User: An exposed isoleucine, on a strand between helices, marks the centre of this site on a response regulatory domain-containing protein from unclassified Candidatus Rokubacteria.

The target sequence: MRILVIDDHPEVALLMAEALESEGHEAVIAGSGEEGLQAIDQSPPDAVFLDVVMPGIDGIEVLRRIRAKRPHLPVILVSGTVSATQIATARELGVTDVLRKPAPLNHFAEALARVRPA

The starting nanobody: QVQLQESGGGLVQAGGSLRVSCAASGRTRLIHLTAWFRQAPGKEREFLAAMSRDDTTHYGDSVRGRFTISRDYAKNSVDLQLDGLRPEDTAVYYCAATLLFLTNFGEERFSYWGQGTQVTVSS

Predicted starting complex, target first:
Amino acid sequence: MRILVIDDHPEVALLMAEALESEGHEAVIAGSGEEGLQAIDQSPPDAVFLDVVMPGIDGIEVLRRIRAKRPHLPVILVSGTVSATQIATARELGVTDVLRKPAPLNHFAEALARVRPA
Amino acid sequence: QVQLQESGGGLVQAGGSLRVSCAASGRTRLIHLTAWFRQAPGKEREFLAAMSRDDTTHYGDSVRGRFTISRDYAKNSVDLQLDGLRPEDTAVYYCAATLLFLTNFGEERFSYWGQGTQVTVSS
Repeated sequence: MRILVIDDHPEVALLMAEALESEGHEAVIAGSGEEGLQAIDQSPPDAVFLDVVMPGIDGIEVLRRIRAKRPHLPVILVSGTVSATQIATARELGVTDVLRKPAPLNHFAEALARVRPA
Repeated sequence: QVQLQESGGGLVQAGGSLRVSCAASGRTRLIHLTAWFRQAPGKEREFLAAMSRDDTTHYGDSVRGRFTISRDYAKNSVDLQLDGLRPEDTAVYYCAATLLFLTNFGEERFSYWGQGTQVTVSS
């Protein structure tokens, strides 16, 4: 699958990308919400791993903008902490799954196994 | 993990042309963008052009119209055609790669670098 990772922490994003590539997926990283949205518009991925806490537009706002154009694009939120309000908003926006940081790398493959392109 | 090797540099007369090539080996699935930079003595590295995995191209302002980036599928390389060369184009030309989707092409955004190939343009 073609996977976009949106995360402003380069070491974490690289570890996720390496794990995804070792499972046979193609990964690309956007280091900000704005770059992530531009990457989706240029070449829509099969799924998105989206960090919640980022400078500028955060992951919840990125999810909202994704859903305005692509209601069926699978999006998996990845976060160290999320408020109950953020989880509720993400579920209203149709988030595919939520994973906590730090997550064992095999959890990303398991989350992708539940993904179905629309 | 990813190794990059440039080739095709050399000596050329002003007004001439060269093609430089960048071959990648190792975990090449970690490459989203391949770019060409150059560095003249005493100057900072300058972005020239980039090509994404989906063949989208980007050009720096100083070389737009004279240099062309392309993928050679037979060689599995990313090439830069250097046309209309001037003595000012004398530099070491570097191939670089990153997994990042970028909207700006600062050298600090690129994780993998080749050793460079010298291009010398005589007057």

How do they meet?

Reply: All structures and outcomes here are computed, and none of these binders has been made or assayed. Numbering runs sequentially along each chain, not by an antibody scheme.

In the binder's CDR3, L99 and F101 form backbone hydrogen bonds with that isoleucine, target I29, while L100 rests against it. F101 also lies on target E35, Q38, A39 and Q42, and binder T103 and R109 make polar contacts with E35. CDR1 reaches target E18, E21 and V28, and R53 in CDR2 pairs with target E26. Each design modifies the best so far, called the parent.

User: What does R53L/L99V/L102I do?

Reply: Predicted affinity falls, so the start remains the parent. No reliable pose emerges to show the new contacts. Leucine cannot keep R53's salt bridge to target E26, and valine may fit target V28 and I29 less well, but the effects cannot be separated.

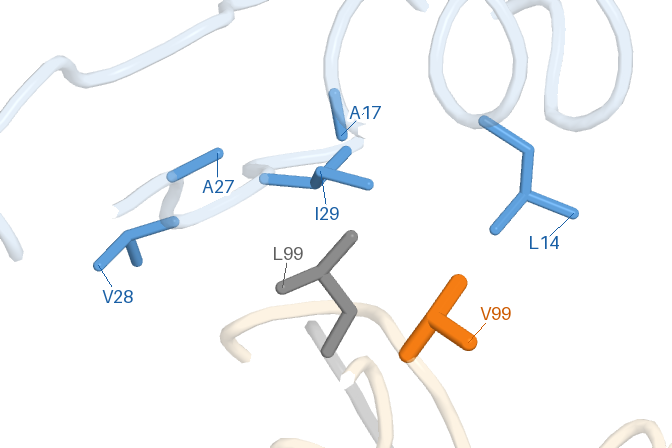
L99V near target V28 and I29, with the old side chain gray, the new one orange and target residues blue. In every panel, a dashed line is a polar contact in that particular model; a bond that most other predictions lack is treated as absent in the text.

User: And L30I/F101T/L102R?

Reply: Predicted binding is far weaker, and the binder's placement is uncertain. Threonine is too small to cover the target helix from E35 to Q42 as F101 does. That is a plausible cause, though the other replacements may contribute.

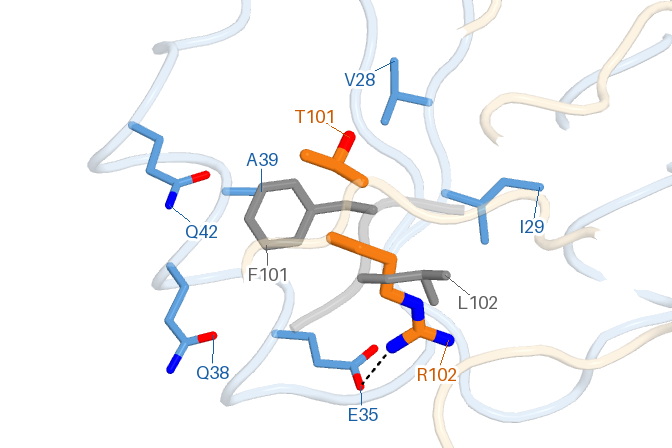
F101T/L102R beside target I29, E35, Q38, A39 and Q42.

User: What about L100F alone?

Reply: Predicted affinity is about unchanged, and the parent stays. Leucine touches only target I29, whereas the ring also reaches P10, A30 and G31, yet that wider coverage brings no clear gain.

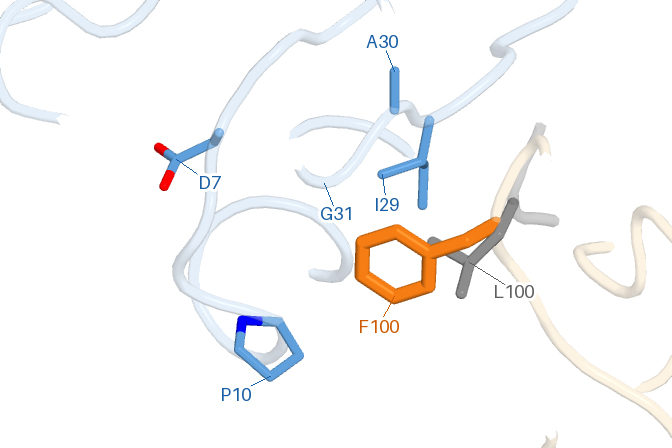
L100F with target P10, I29, A30 and G31.

User: How does T56I/L100F/E107P fare?

Reply: It comes out ahead in the prediction and becomes the parent. Binder I56 settles against target Q42, which threonine only grazes, and binder D54 gains a salt bridge to target R2. F100 covers target P10, L14 and I29, while position 107 makes no lasting contact. Since L100F alone is neutral, the gain probably needs at least one of its companions.

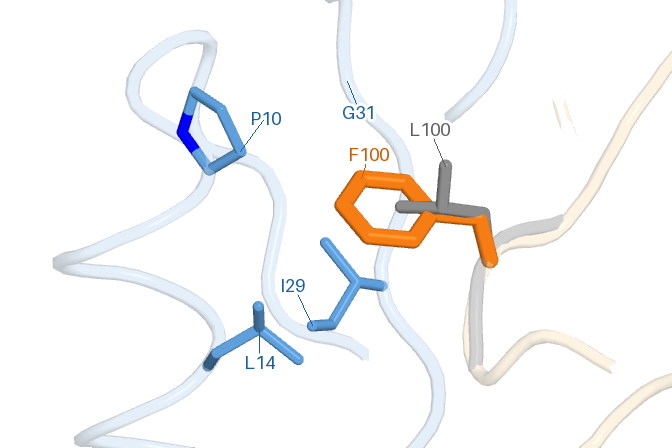
L100F among target P10, L14, I29 and G31.

User: What happens with I31L/S52N/L99P?

Reply: Predicted affinity rises, and all three carry forward. Proline has no backbone NH to donate, and position 99 gives up its hydrogen bond to target I29 and its packing on that strand, resting on target L14 instead. Binder N52 now brushes target Q42, while L31 stays off the interface. Elsewhere, binder L30 gains target A17 and R53 pairs with target E21, so the benefit may lie in a broader resettling.

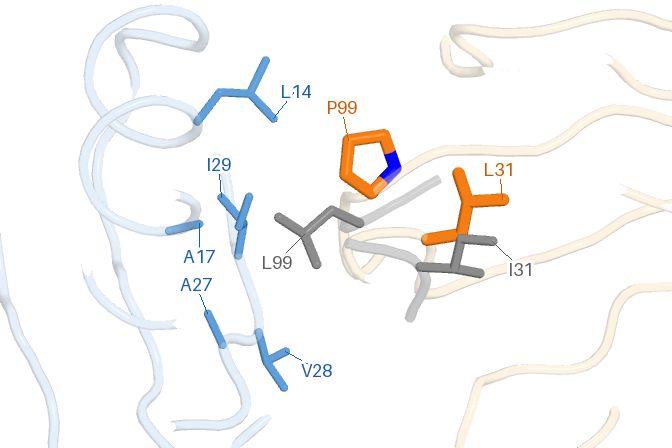
L99P/I31L with target L14, A17, V28 and I29.

User: And F101M/N104F/R109Y?

Reply: This design is predicted to bind much more weakly, with no dependable pose. Flexible methionine replaces the flat ring on the target helix, and tyrosine cannot reproduce R109's salt bridge to target E35. Either could matter, as could added bulk at binder 104, previously just skimming E35.

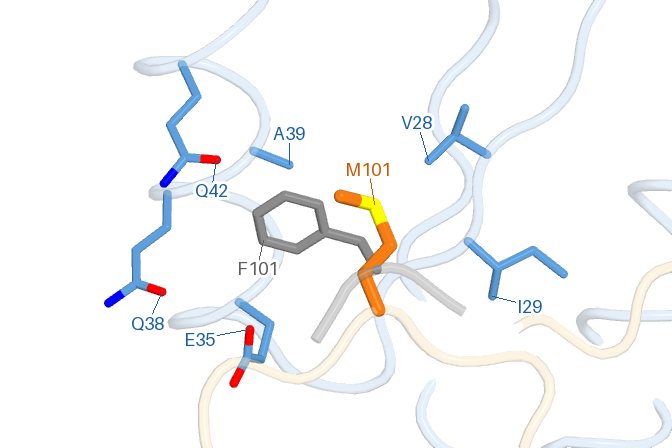
F101M beside target I29, E35, Q38, A39 and Q42.

User: What does H58N change?

Reply: Predicted binding holds level, so it is not kept. The histidine's faint contact with target Q42 disappears, while binder N52 gains a hydrogen bond to that glutamine.

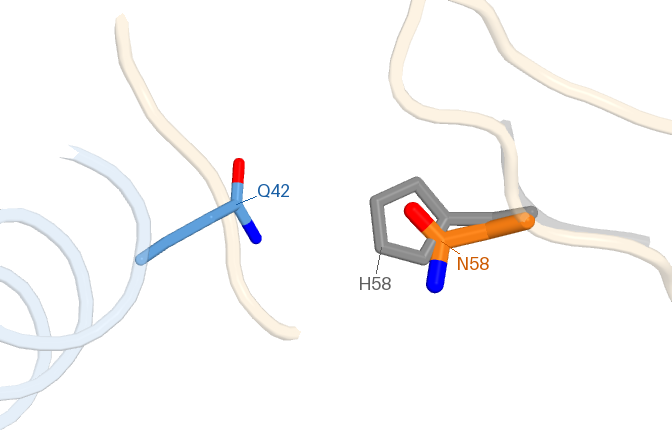
H58N near target Q42.

User: And D55G?

Reply: The predicted effect is neutral, and the parent stands. Neither side chain engages the target consistently, which may explain the tolerance, although binder H32 picks up target V28.

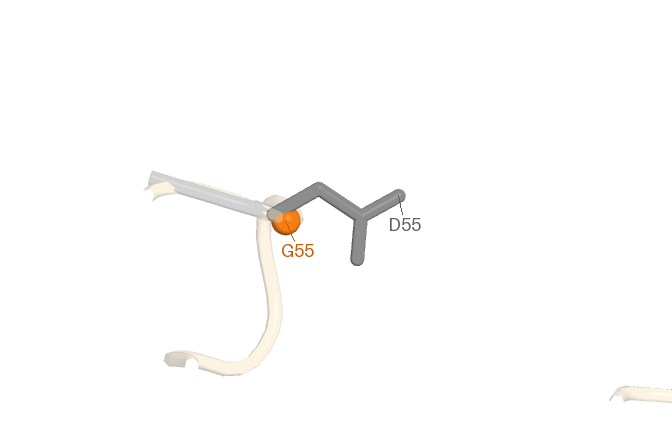
D55G, with no target residue close enough to draw.

User: How about L33N/F100Q/S111A?

Reply: It comes out behind in the prediction. Glutamine keeps target I29 but loses the ring's contacts with P10 and L14, and binder P99 shifts from L14 toward I29. Binder positions 33 and 111 stay out of contact, so reduced nonpolar coverage is a likely, though unisolated, explanation.

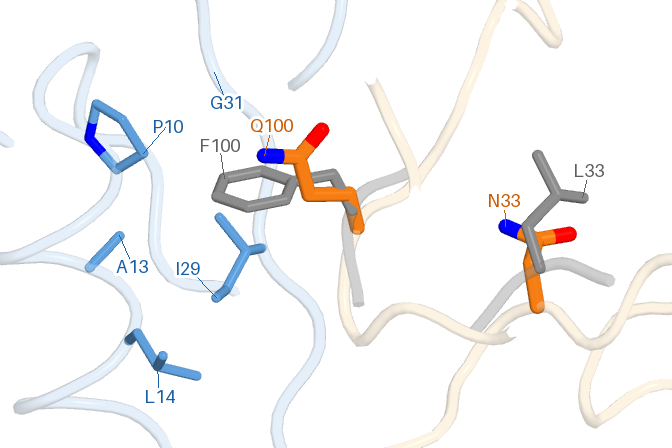
F100Q/L33N with target P10, L14 and I29.

User: What does I56S do?

Reply: Predicted affinity falls sharply. Small, polar serine loses isoleucine's contact with target Q42, and nearby binder D54 loses its links to target R2 and S43. This single replacement suggests that a larger nonpolar side chain at 56 holds this stretch of CDR2 against the target.

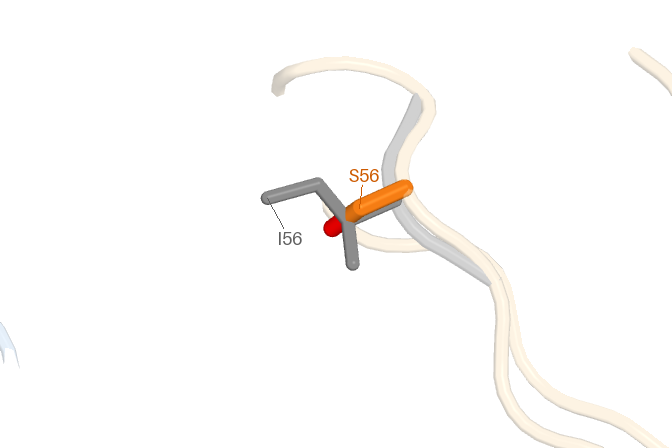
I56S, with the old binder laid onto the new pose and no target residue close enough to draw.

User: And L102A?

Reply: Predicted binding is weaker. Both side chains merely graze target E35, but neighbouring binder T103 loses its hydrogen bonds and packing there, bonding to target Q38 instead. Leucine may therefore help by positioning the loop.

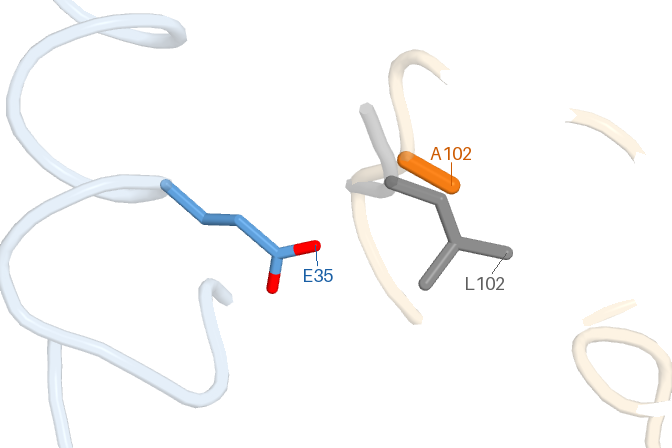
L102A beside target E35.

User: What about L33T?

Reply: The predicted effect is positive, making this the parent. Neither residue touches the target steadily. Adjacent binder H32 regains target V28, while R53 loses its salt bridge to target E21. The H32 contact also appears in neutral and poorer designs, so the contacts do not explain the gain.

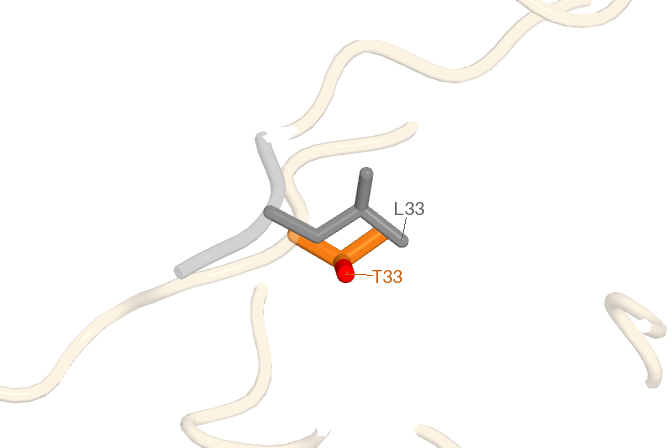
L33T, with no target residue near enough to show.

User: How does L30E/F100Y/L102K fare?

Reply: It falls far behind in the prediction. L30 lies along target A17, E18 and E21, and glutamate trades that packing for a probably repulsive approach to E18. Y100 keeps target P10 and I29 and adds a hydrogen bond to the P10 backbone. K102 hardly meets target E35, and binder T103 loses part of its hold there, so blame may be shared.

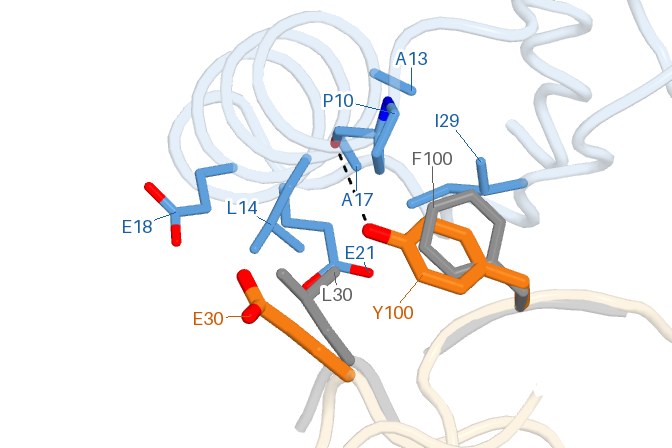
F100Y/L30E with target P10, A17, E18, E21 and I29.

User: And F100I/L102Y/T103N?

Reply: The predicted effect is strongly negative. Isoleucine keeps target I29 but misses P10 and G31. N103 retains packing on target Q38 without threonine's hydrogen bonds to E35, and binder R109 loses its salt bridge, while Y102 remains marginal. CDR3 seems to loosen in both places at once.

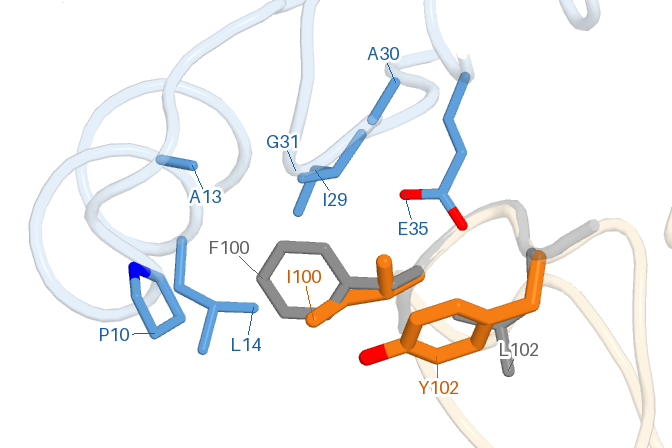
F100I/L102Y near target P10, I29, G31 and E35.

User: What happens with D54R/F100K/F101Y?

Reply: Predicted affinity drops steeply. Reversing the charge at binder 54 gains a salt bridge to target E26, but puts like charges together at target R2, formerly its partner. K100 touches only target I29. Y101 preserves the ring's contacts and adds a hydrogen bond to target Q42, making the other two replacements likelier causes.

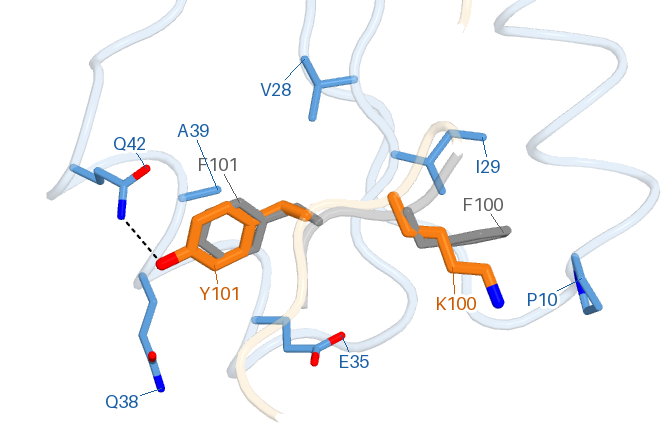
F101Y/F100K with target P10, I29, E35 and Q42.

User: And P99F/F100M/T103H?

Reply: It is predicted to bind more weakly. F99 extends from target L14 to P10 and I29, but M100 loses P10 and G31, and binder R29 loses its packing on target E21. H103 retains threonine's contacts. A ring at 99 apparently cannot offset the accompanying changes, though the contacts single out no cause.

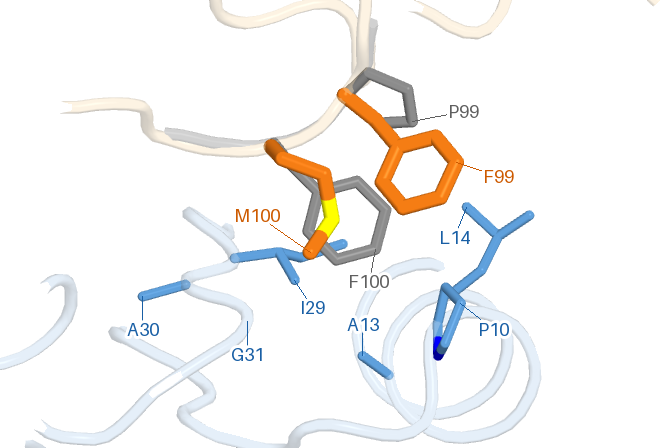
F100M/P99F among target P10, L14, I29 and G31.

User: Which design is best overall?

Reply: The one carrying I31L/L33T/S52N/T56I/L99P/L100F/E107P, which is predicted to bind far more tightly than the start and has a confidently modelled interface.

Its sequence: QVQLQESGGGLVQAGGSLRVSCAASGRTRLLHTTAWFRQAPGKEREFLAAMNRDDITHYGDSVRGRFTISRDYAKNSVDLQLDGLRPEDTAVYYCAATPFFLTNFGPERFSYWGQGTQVTVSS

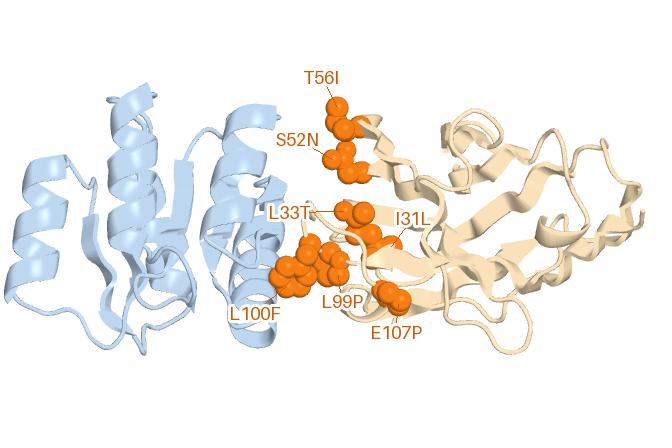
The final complex, with the target pale blue, the binder pale orange and side chains that differ from the start as orange spheres.

User: What does this target want from a binder?

Reply: The predictions favor a CDR3 that pairs its backbone with target I29 and places rings on either side: F100 toward target P10, and F101 on the helix from E35 to Q42. Binder P99 suits target L14, while T103 and R109 supply hydrogen bonds and positive charge for target E35. In the other loops, they favor nonpolar L30 against target A17, E18 and E21, positive R53 by target E26, and negative D54 by target R2. These preferences are largely inferred from combined replacements.

Single replacements give clearer predicted support for isoleucine over serine at binder 56, leucine over alanine at 102, and threonine over leucine at 33. The predictions argue against shrinking 56 or 102 and, less directly, against removing either ring or placing like charges beside target E18 or R2.